Researcher: A binder that covers a mix of greasy, hydroxyl-bearing and charged side chains must bury the first while replacing the water it strips from the rest. That is the problem posed by our target, a bacterial disulfide oxidoreductase. The binder is an antibody Fv, with its heavy chain (HC) and light chain (LC) each numbered sequentially.

The target sequence is: MNNSGPITADMTIAEVLQRYPEAEKTLDKYKLHCVGCEVASLETVAVGAATHGVEDLQELLKDLNAAINS

The starting binder is: VH: EVQLVESGGGLVKPGGSLRLSCAASGFTFSKNWMNWVRQAPGKGLEWVGRIDIKARGYPTDYAAPVKGRFTISRDDSKNTLYLQMNSLKSEDTAVYYCTTNAPQYPGVLRFAYWGQGTLVTVSS VL: QSVLTQPPSVSGAPGQRVTISCTGSSSILNDYTTVYWYQQLPGTAPKLIIYGNDQRPSGVPDRFSASKSGPSASLAITGLQAEDEADYYCQSNDYSRGIKVVFGTGTKVTVL

Folding the sequences together gives this model.
């Protein structure tokens, strides 16, 4: 059963990290969060995915929600 | 304190052109995505298009019915959003709103602030 | 083009609960999309009343609530009051062809 979590495409990276600090490693894996990358944190998950070459937005969202449900 | 005031609406014949303006105040205009939304009389809301900020090169996107005919631009020095409408058709008749989100979330596509709208009527 | 479908109208007596559905294809309404709701009083611009699927902006009464499950979202108004008579729109964003904004077809709420 796929986890349908509270992290959605329209949340900003900053909002995700504020609400769910445990998502940080997953964001790092997808290159959506790095030390000193403040501009990326103002983007939504969807915009960040498009901007940083993430091909499968649904897989990213699934991974993010899996990270916060453990 | 955020204000958006549209102007430039009026009566125009099919095939004509019209330019709408939206004067903004009460927030840092240059850091916000800006959008146009229209509403034909007695009908629902329809997104027209969006313009992004200078830091990303002002990219635009448009709904299919207006693409190629409408152009969104902005002048950050004047805190003003524009909609250039060319090759107007009767189905473009609508109230046109400029809209944006709260300044803390400039890249989130939801519409926290709306102007009062300006009416465009395309009729023979 | 993607469509978010709402009933054209719903009605209720003062004090009652009404609900408004919003449905769409999986490309626009799924587990990872976000639904927003707007109230439009007659002759006025729309007002954002729900964001983030179920969150209320400051100043919106708690008798407005919303939920989303699968291909469906719903707005509920409890304790219906005369001033709730308005048009209501859902909105989501379509990520399948760039990032396009899609509004629902709209629902007129009538207070009897």
């Amino acid at each position: 059963m796929n986890n349908s979590g509270p992290i959605t495409a329209d949340m900003t990276i900053a909002e995700v990290l504020q609400r769910y600090p445990e998502a940080e490693k997953t964001l790092d894996k997808y290159k959506l969060h790095c030390v000193g990358c403040e501009v990326a944190s103002l983007e939504t998950v969807a915009v960040g995915a498009a901007t940083h070459g993430v091909e499968d937005l649904q897989e990213l969202l699934k991974d993010l929600n899996a990270a916060i449900n453990s | 304190e955020v204000q958006l005031v549209e102007s430039g609406g009026g009566l125009v014949k099919p095939g004509g052109s019209l330019r709408l303006s939206c004067a903004a105040s009460g927030f840092t205009f240059s850091k916000n995505w800006m959008n146009w939304v229209r509403q034909a009389p007695g009908k629902g809301l329809e997104w027209v298009g969006r313009i992004d900020i200078k830091a990303r090169g002002y990219p635009t996107d448009y709904a299919a019915p207006v693409k190629g005919r409408f152009t969104i631009s902005r002048d950050d020095s004047k805190n003003t959003l524009y909609l250039q409408m060319n090759s107007l058709k009767s189905e473009d008749t609508a109230v046109y709103y400029c809209t944006t989100n709260a300044p803390q979330y400039p890249g989130v596509l939801r519409f926290a602030y709306w102007g009062q709208g300006t009416l465009v009527t395309v009729s023979s | 083009q993607s469509v978010l479908t709402q009933p054209p109208s719903v009605s209720g007596a003062p004090g009652q609960r009404v609900t408004i559905s919003c449905t769409g294809s999986s490309s626009i309404l799924n587990d990872y999309t976000t639904v927003y709701w707007y109230q439009q009083l007659p002759g006025t611009a729309p007002k954002l009343i729900i964001y983030g699927n179920d969150q209320r902006p400051s100043g919106v009464p708690d008798r407005f609530s919303a939920s989303k499950s699968g291909p469906s979202a719903s707005l509920a108004i409890t304790g219906l009051q005369a001033e709730d008579e308005a048009d209501y729109y859902c909105q989501s964003n379509d990520y399948s062809r760039g990032i396009k904004v899609v509004f629902g077809t709209g629902t007129k709420v009538t207070v009897l």

Modeller: Every structure and binding effect here is computed rather than measured, and may be mistaken. Each mutant is built on, and compared with, the best design so far, the incumbent. The starting binder has no reliable pose on the target.

Researcher: Does HC Y105R + LC Y32T make it a weaker binder?

Modeller: Yes, weaker by prediction. HC CDR3 trades an aromatic ring for a positive charge, and LC CDR1 trades one for a short, branched alcohol. Neither design docks convincingly, so contacts cannot explain the decline.

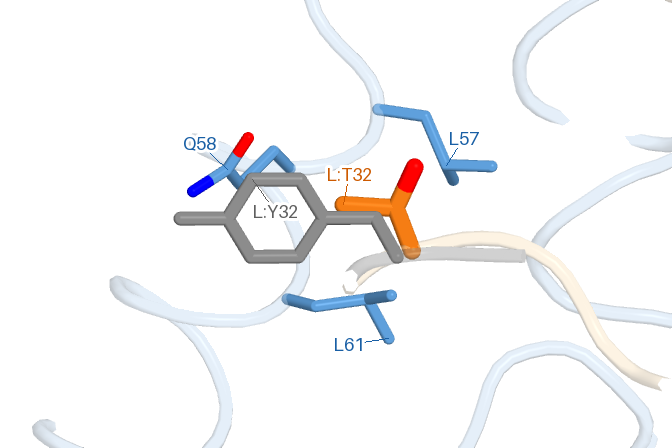
LC Y32T near target Leu57, Gln58 and Leu61, with the old binder laid onto the new pose; the old side chain is gray, the new one orange and the target blue. The close-ups each come from a single predicted structure, whose polar contacts are dashed; a bond that most other predictions lack is treated as absent in the text.

Researcher: Could you assess whether HC V108I + LC D31N + LC Y95R makes a better or a worse binder?

Modeller: A worse predicted binder. HC CDR3 gains a methylene, LC CDR1 loses a negative charge and LC CDR3 gains a positive one. The pose stays uncertain, leaving the cause open.

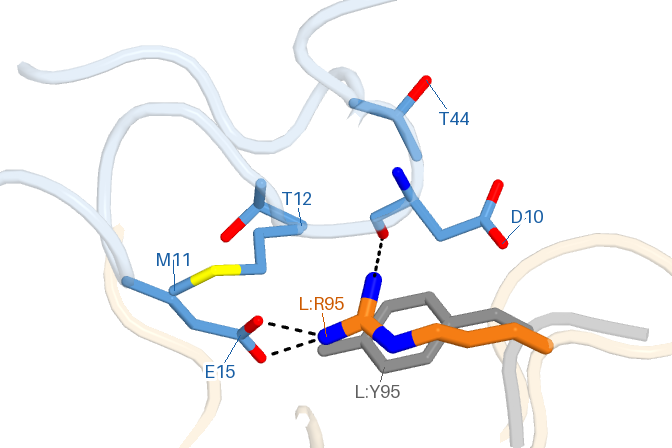
LC Y95R near target Asp10, Thr12 and Glu15, with the old binder laid onto the new pose.

Researcher: Tell me if LC Y32M + LC Y36R + LC Y95W compromises binding.

Modeller: Yes, modelled binding is compromised. Two CDR1 tyrosines become a flexible thioether and a cation, while a CDR3 tyrosine becomes a larger indole. No dependable interface emerges to tell their effects apart.

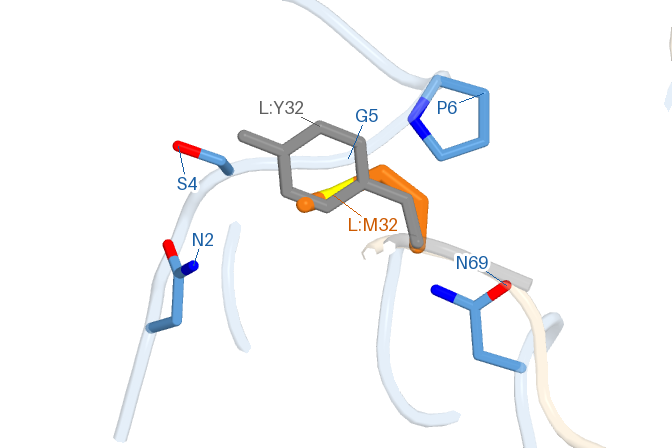
LC Y32M near target Asn2, Pro6 and Asn69, with the old binder laid onto the new pose.

Researcher: Does LC N93T disrupt association with the target?

Modeller: Yes, predicted association is disrupted. This single mutation shows that, in the starting binder, the CDR3 amide is preferred to threonine's branched hydroxyl side chain. Without a settled pose, I cannot say why.

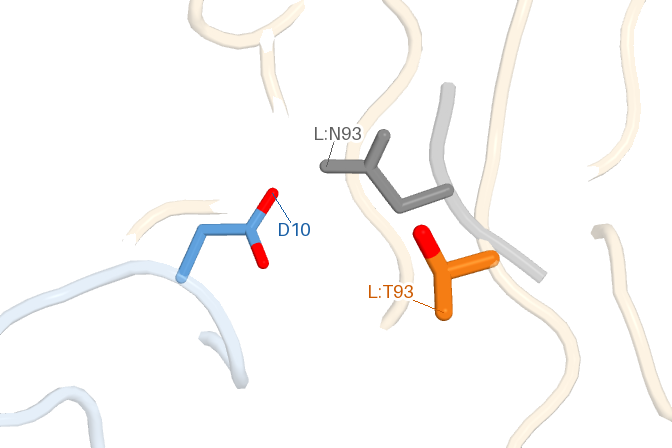
LC N93T near target Asp10.

Researcher: Does HC Y105N + LC N30K weaken the binder?

Modeller: Yes, it is expected to be weaker. A small amide replaces the HC CDR3 ring, and LC CDR1 gains a long cation. Both mutations replacing HC Tyr105 so far come with a partner, and neither yields trustworthy contacts.

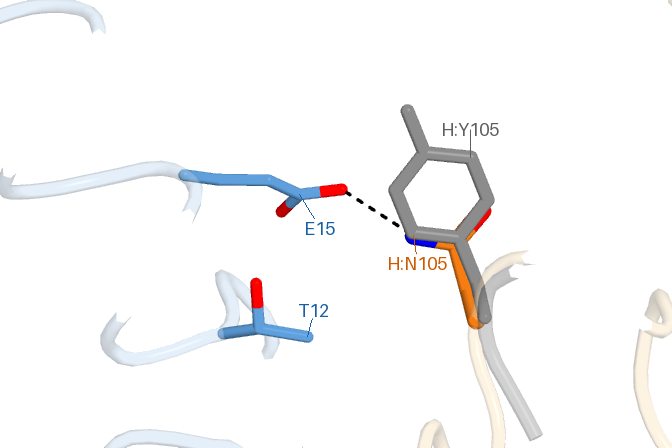
HC Y105N near target Thr12 and Glu15.

Researcher: Is the binder better or worse with LC D31L + LC Y36D + LC Y95R?

Modeller: Worse, as computed. CDR1 loses an acid at one position and gains one at another, while CDR3 again takes arginine. The placement is too doubtful to blame any one mutation.

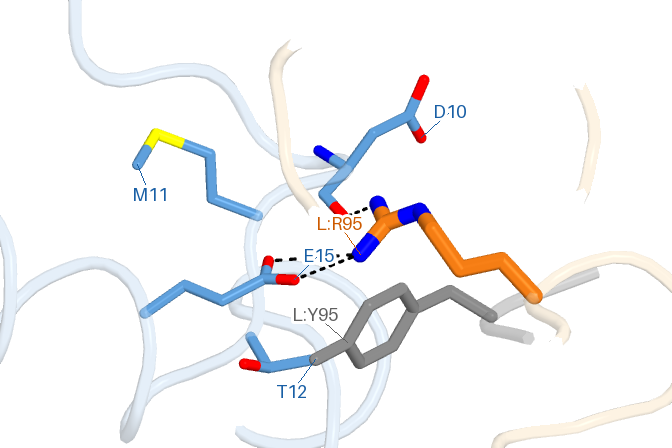
LC Y95R near target Asp10, Met11 and Glu15, with the old binder laid onto the new pose.

Researcher: Tell me whether binding suffers with LC Y32W + LC T34N + LC Y95M.

Modeller: It does, in the prediction. CDR1 gets a larger ring and an amide, and CDR3 exchanges a ring for a flexible nonpolar chain. Again there is no credible pose to interpret.

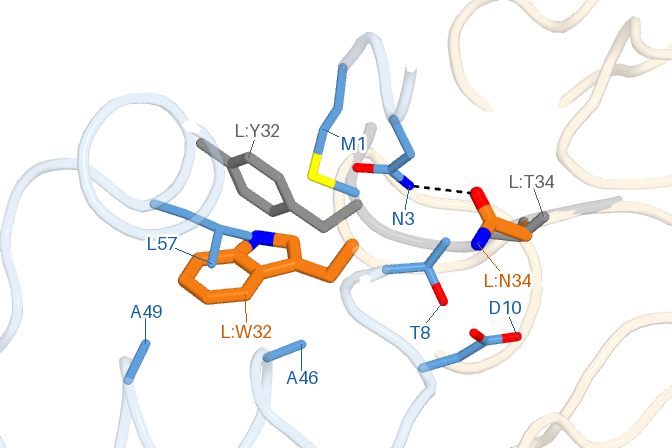
LC Y32W + LC T34N near target Thr8, Asp10 and Leu57, with the old binder laid onto the new pose.

Researcher: Is association disrupted by HC Y105F + LC T34S + LC Y95R?

Modeller: Yes, modelled association is poorer. The first two mutations only trim a hydroxyl and a methyl. LC Arg95 is the more drastic substitution and has now appeared in three weaker mutants, but never alone or in a reliable pose.

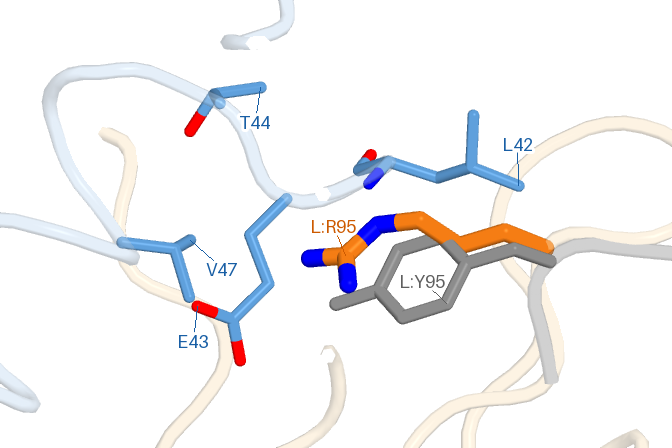
LC Y95R near target Leu42, Glu43 and Val47, with the old binder laid onto the new pose.

Researcher: Does LC T34Q + LC N93Y give a weaker binder?

Modeller: Yes, a weaker one is predicted. Small polar residues in CDR1 and CDR3 become larger ones, with no definite docking to explain the result. The starting binder remains the incumbent.

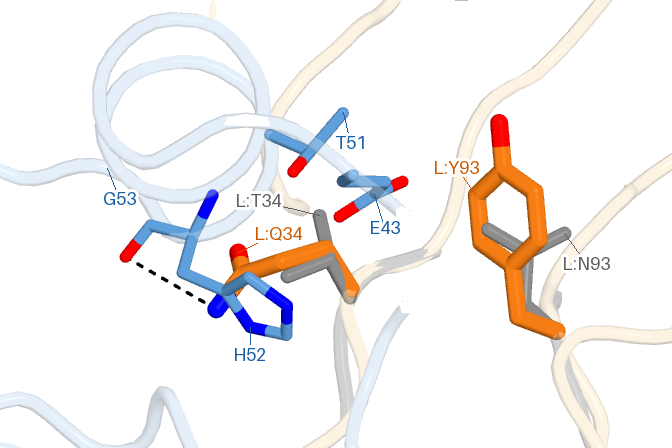
LC T34Q + LC N93Y near target Glu43, Thr51 and His52.

Researcher: Could you assess whether HC G107F makes the binder better or worse?

Modeller: A far better predicted binder, and the new incumbent. Where CDR3 had no side chain, a phenyl ring now rests against target Val39, Leu42 and Glu43, and the complex takes a definite pose. The ring probably provides an anchor by burying the nonpolar valine and leucine. Replacing glycine may also restrict the loop's flexibility.

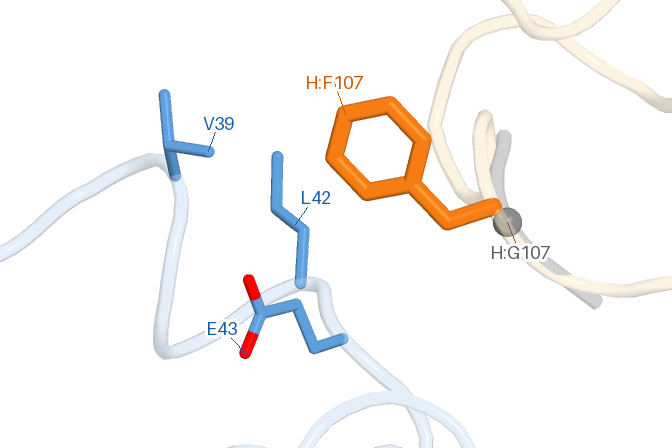
HC G107F beside target Val39, Leu42 and Glu43.

Researcher: Tell me if LC Y32L + LC T34F + LC N93D compromises binding.

Modeller: Yes, predicted binding is severely compromised. In the incumbent, LC Tyr32 lies against target Leu61 and Asn65 and makes a backbone-to-backbone hydrogen bond with target Ala9. LC Thr34 and Asn93 hydrogen-bond to target Thr8 and Asp10, respectively. The mutant has no dependable pose. Phenylalanine cannot replace the threonine hydroxyl, and the new aspartate would face another acid, though either explanation is an inference.

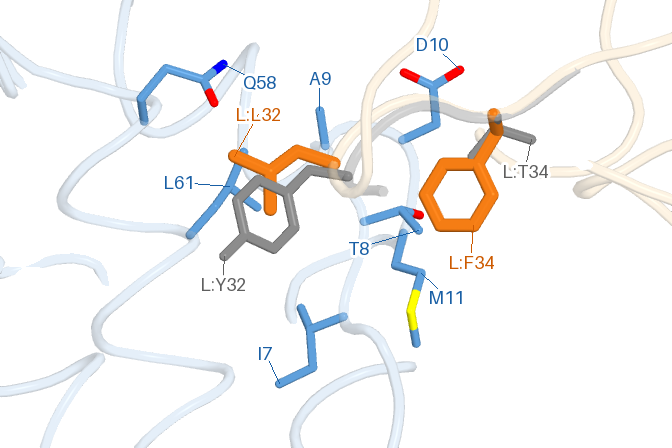
LC Y32L + LC T34F near target Thr8, Asp10 and Leu61, with the mutant laid onto the incumbent's pose.

Researcher: Does HC F107M + LC Y36T + LC Y95F disrupt association?

Modeller: Yes, greatly, according to the prediction, and the pose becomes uncertain. The HC anchor loses its ring. LC Tyr36 and Tyr95 both hydrogen-bond to target Asp10 in the incumbent; threonine is probably too short to reach, and phenylalanine has no hydroxyl. It could still cover target Ala9, Ala46 and Leu57, as Tyr95 does. I cannot apportion the damage.

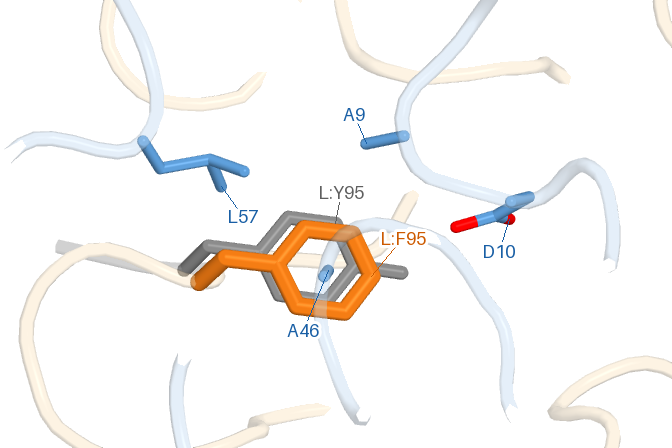
LC Y95F near target Ala9, Asp10, Ala46 and Leu57, with the mutant laid onto the incumbent's pose.

Researcher: Does LC Y32F + LC Y36R make this a weaker binder?

Modeller: No, predicted binding is about unchanged. LC Phe32 keeps the backbone bond to target Ala9 and the contact with Leu61, touching Lys62 in place of Asn65, so the hydroxyl seems dispensable. LC Arg36 turns the hydrogen bond with target Asp10 into a salt bridge, while LC Thr34 shifts its hydrogen bond from target Thr8 to Asp10. The salt bridge may only repay the cost of desolvating its charges. The incumbent stays.

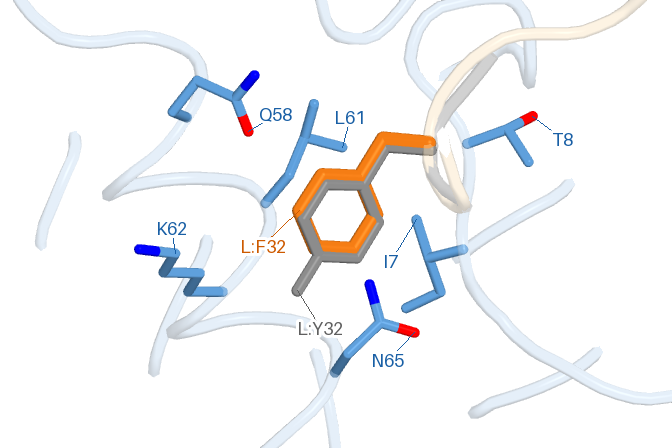
LC Y32F near target Gln58, Leu61, Lys62 and Asn65.

Researcher: Would you judge the binder better or worse with HC F107Y?

Modeller: Worse, by prediction. The ring still meets target Leu42 but no longer Val39 or Glu43, and a new hydrogen bond from HC Arg56 to target Thr51 does not compensate. Since only a hydroxyl is added, I infer that this spot prefers a wholly nonpolar ring.

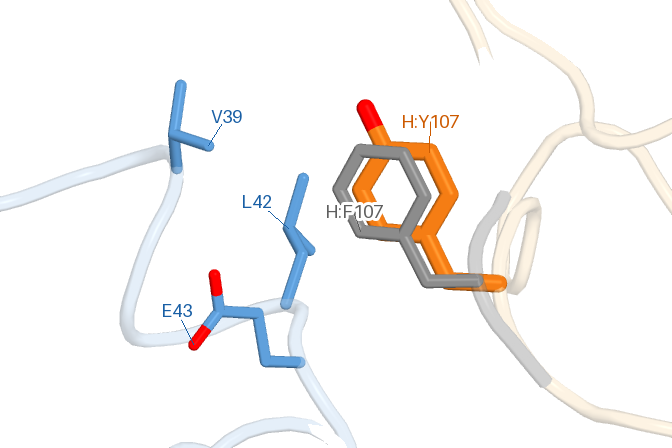
HC F107Y beside target Val39, Leu42 and Glu43.

Researcher: Tell me whether LC D31L + LC T34D compromises binding.

Modeller: It doesn't; it strengthens predicted binding, and this mutant becomes the incumbent. LC Asp31 only grazed target Pro6 and Thr8, whereas leucine sits against the proline's nonpolar ring. LC Asp34 retains threonine's hydrogen bond to target Thr8 and its contact with Asp10, though it brings two negative charges close. The leucine's packing may outweigh that repulsion, but the mutations are not separated here.

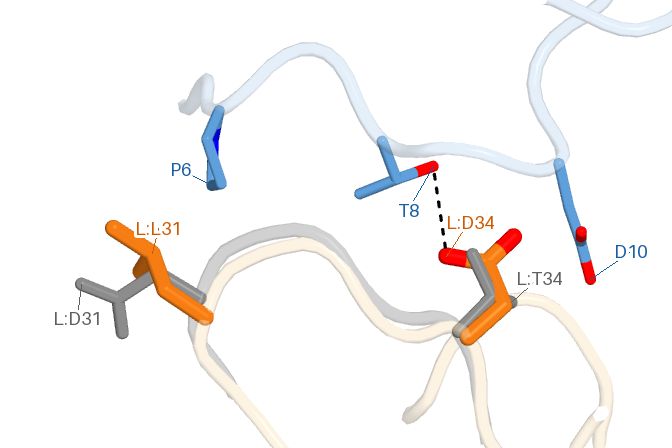
LC T34D + LC D31L beside target Pro6, Thr8 and Asp10.

Researcher: Does HC F107D + LC Y32F + LC Y36P disrupt association with the target?

Modeller: Yes, modelled association falls sharply, and no reliable pose survives. Aspartate would put a charge by target Leu42 and Glu43, where the phenyl ring sat. Proline cannot make LC Tyr36's hydrogen bond to target Asp10 and may distort the backbone. LC Y32F was tolerated in another combination, so the other two are likelier causes.

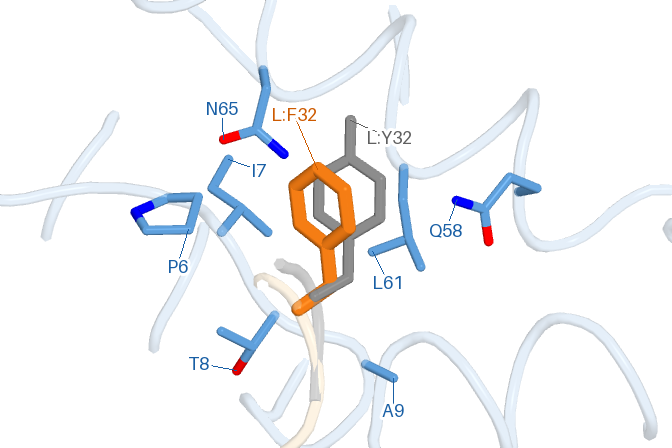
LC Y32F near target Ala9, Leu61 and Asn65, with the mutant laid onto the incumbent's pose.

Researcher: Does HC N101P + HC V108Q + LC T33S make the binder weaker?

Modeller: No, it is predicted to be stronger, and takes over as incumbent. HC Val108 touched target Thr44; glutamine instead lies against target Asp10 and Thr12 and hydrogen-bonds to the Asp10 backbone. HC position 101 makes no steady contact before or after, though proline may stiffen CDR3, and LC Ser33 just brushes target Thr8.

Elsewhere, the HC Leu109 backbone gains a hydrogen bond to target Asp10, and LC Asp34 no longer crowds that residue's charge. HC Phe107 keeps only target Leu42, so its Val39 and Glu43 contacts appear dispensable. Better polar pairing plausibly explains the gain, but credit belongs to the set.

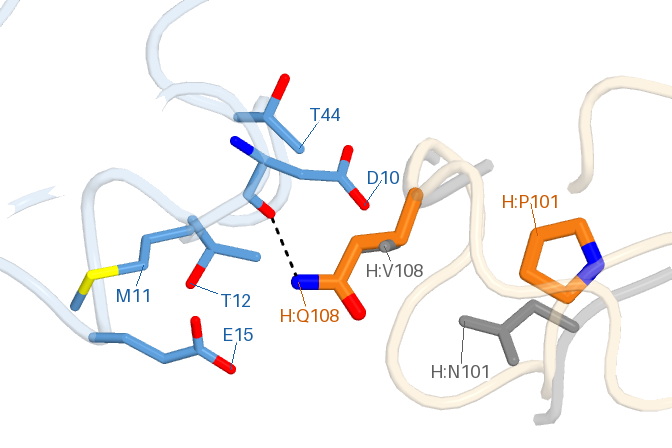
HC V108Q + HC N101P with target Asp10, Thr12 and Thr44.

Researcher: Could you assess whether LC Y32R + LC Y36P + LC Y95W makes a better or a worse binder?

Modeller: A far worse predicted binder, with no convincing pose. LC Tyr32 was covering target Gln58, Leu61, Lys62 and Asn65, where arginine might be repelled by the lysine. Proline again removes LC Tyr36's bond to target Asp10, and tryptophan may be too bulky for LC Tyr95's place against target Ala9, Ala46 and Leu57. Any of these could contribute.

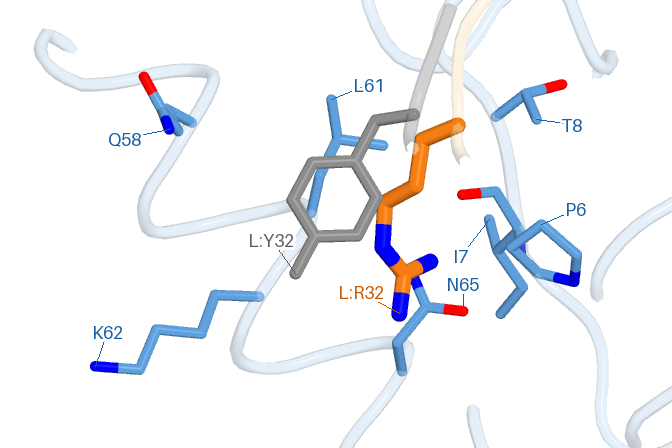
LC Y32R near target Gln58, Leu61, Lys62 and Asn65, with the mutant laid onto the incumbent's pose.

Researcher: Which design comes out best overall?

Modeller: The one carrying HC N101P + HC G107F + HC V108Q + LC D31L + LC T33S + LC T34D. It has a confidently modelled interface and is predicted to bind far better than the start.

Its sequence is: VH: EVQLVESGGGLVKPGGSLRLSCAASGFTFSKNWMNWVRQAPGKGLEWVGRIDIKARGYPTDYAAPVKGRFTISRDDSKNTLYLQMNSLKSEDTAVYYCTTPAPQYPFQLRFAYWGQGTLVTVSS VL: QSVLTQPPSVSGAPGQRVTISCTGSSSILNLYSDVYWYQQLPGTAPKLIIYGNDQRPSGVPDRFSASKSGPSASLAITGLQAEDEADYYCQSNDYSRGIKVVFGTGTKVTVL

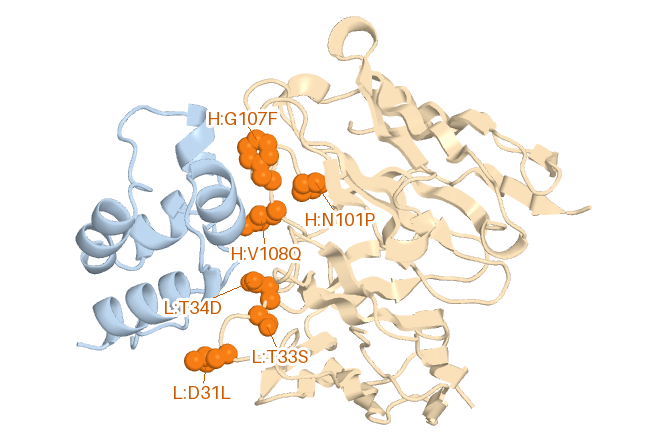
The final complex, with the target pale blue, the binder pale orange and side chains that differ from the start as orange spheres.

Researcher: What does this target want from a binder?

Modeller: The predictions favor, most clearly, a nonpolar ring at HC 107 against target Leu42, where phenylalanine beats both glycine and tyrosine. They also favor polar partners around the target loop from Thr8 to Asp10: the side chains of HC Gln108, LC Asp34 and LC Tyr36, and the backbones of HC Leu109 and LC Tyr32. Arginine appears tolerable at LC 36.

Around these, the favored design places leucine at LC 31 on target Pro6, an aromatic at LC 32 over target Leu61, and LC Tyr95 on target Ala9, Ala46 and Leu57. HC Trp33, HC Pro106 and LC Ile99 add nonpolar contacts, and HC Arg56 forms a salt bridge with target Glu43, although none of those four is varied.

The predictions discourage a hydroxyl on the HC 107 ring. More tentatively, since the evidence comes from combined mutations, they argue against charge at HC 107 or LC 32, bulk at LC 34, proline at LC 36, and removing several partners of target Asp10 at once.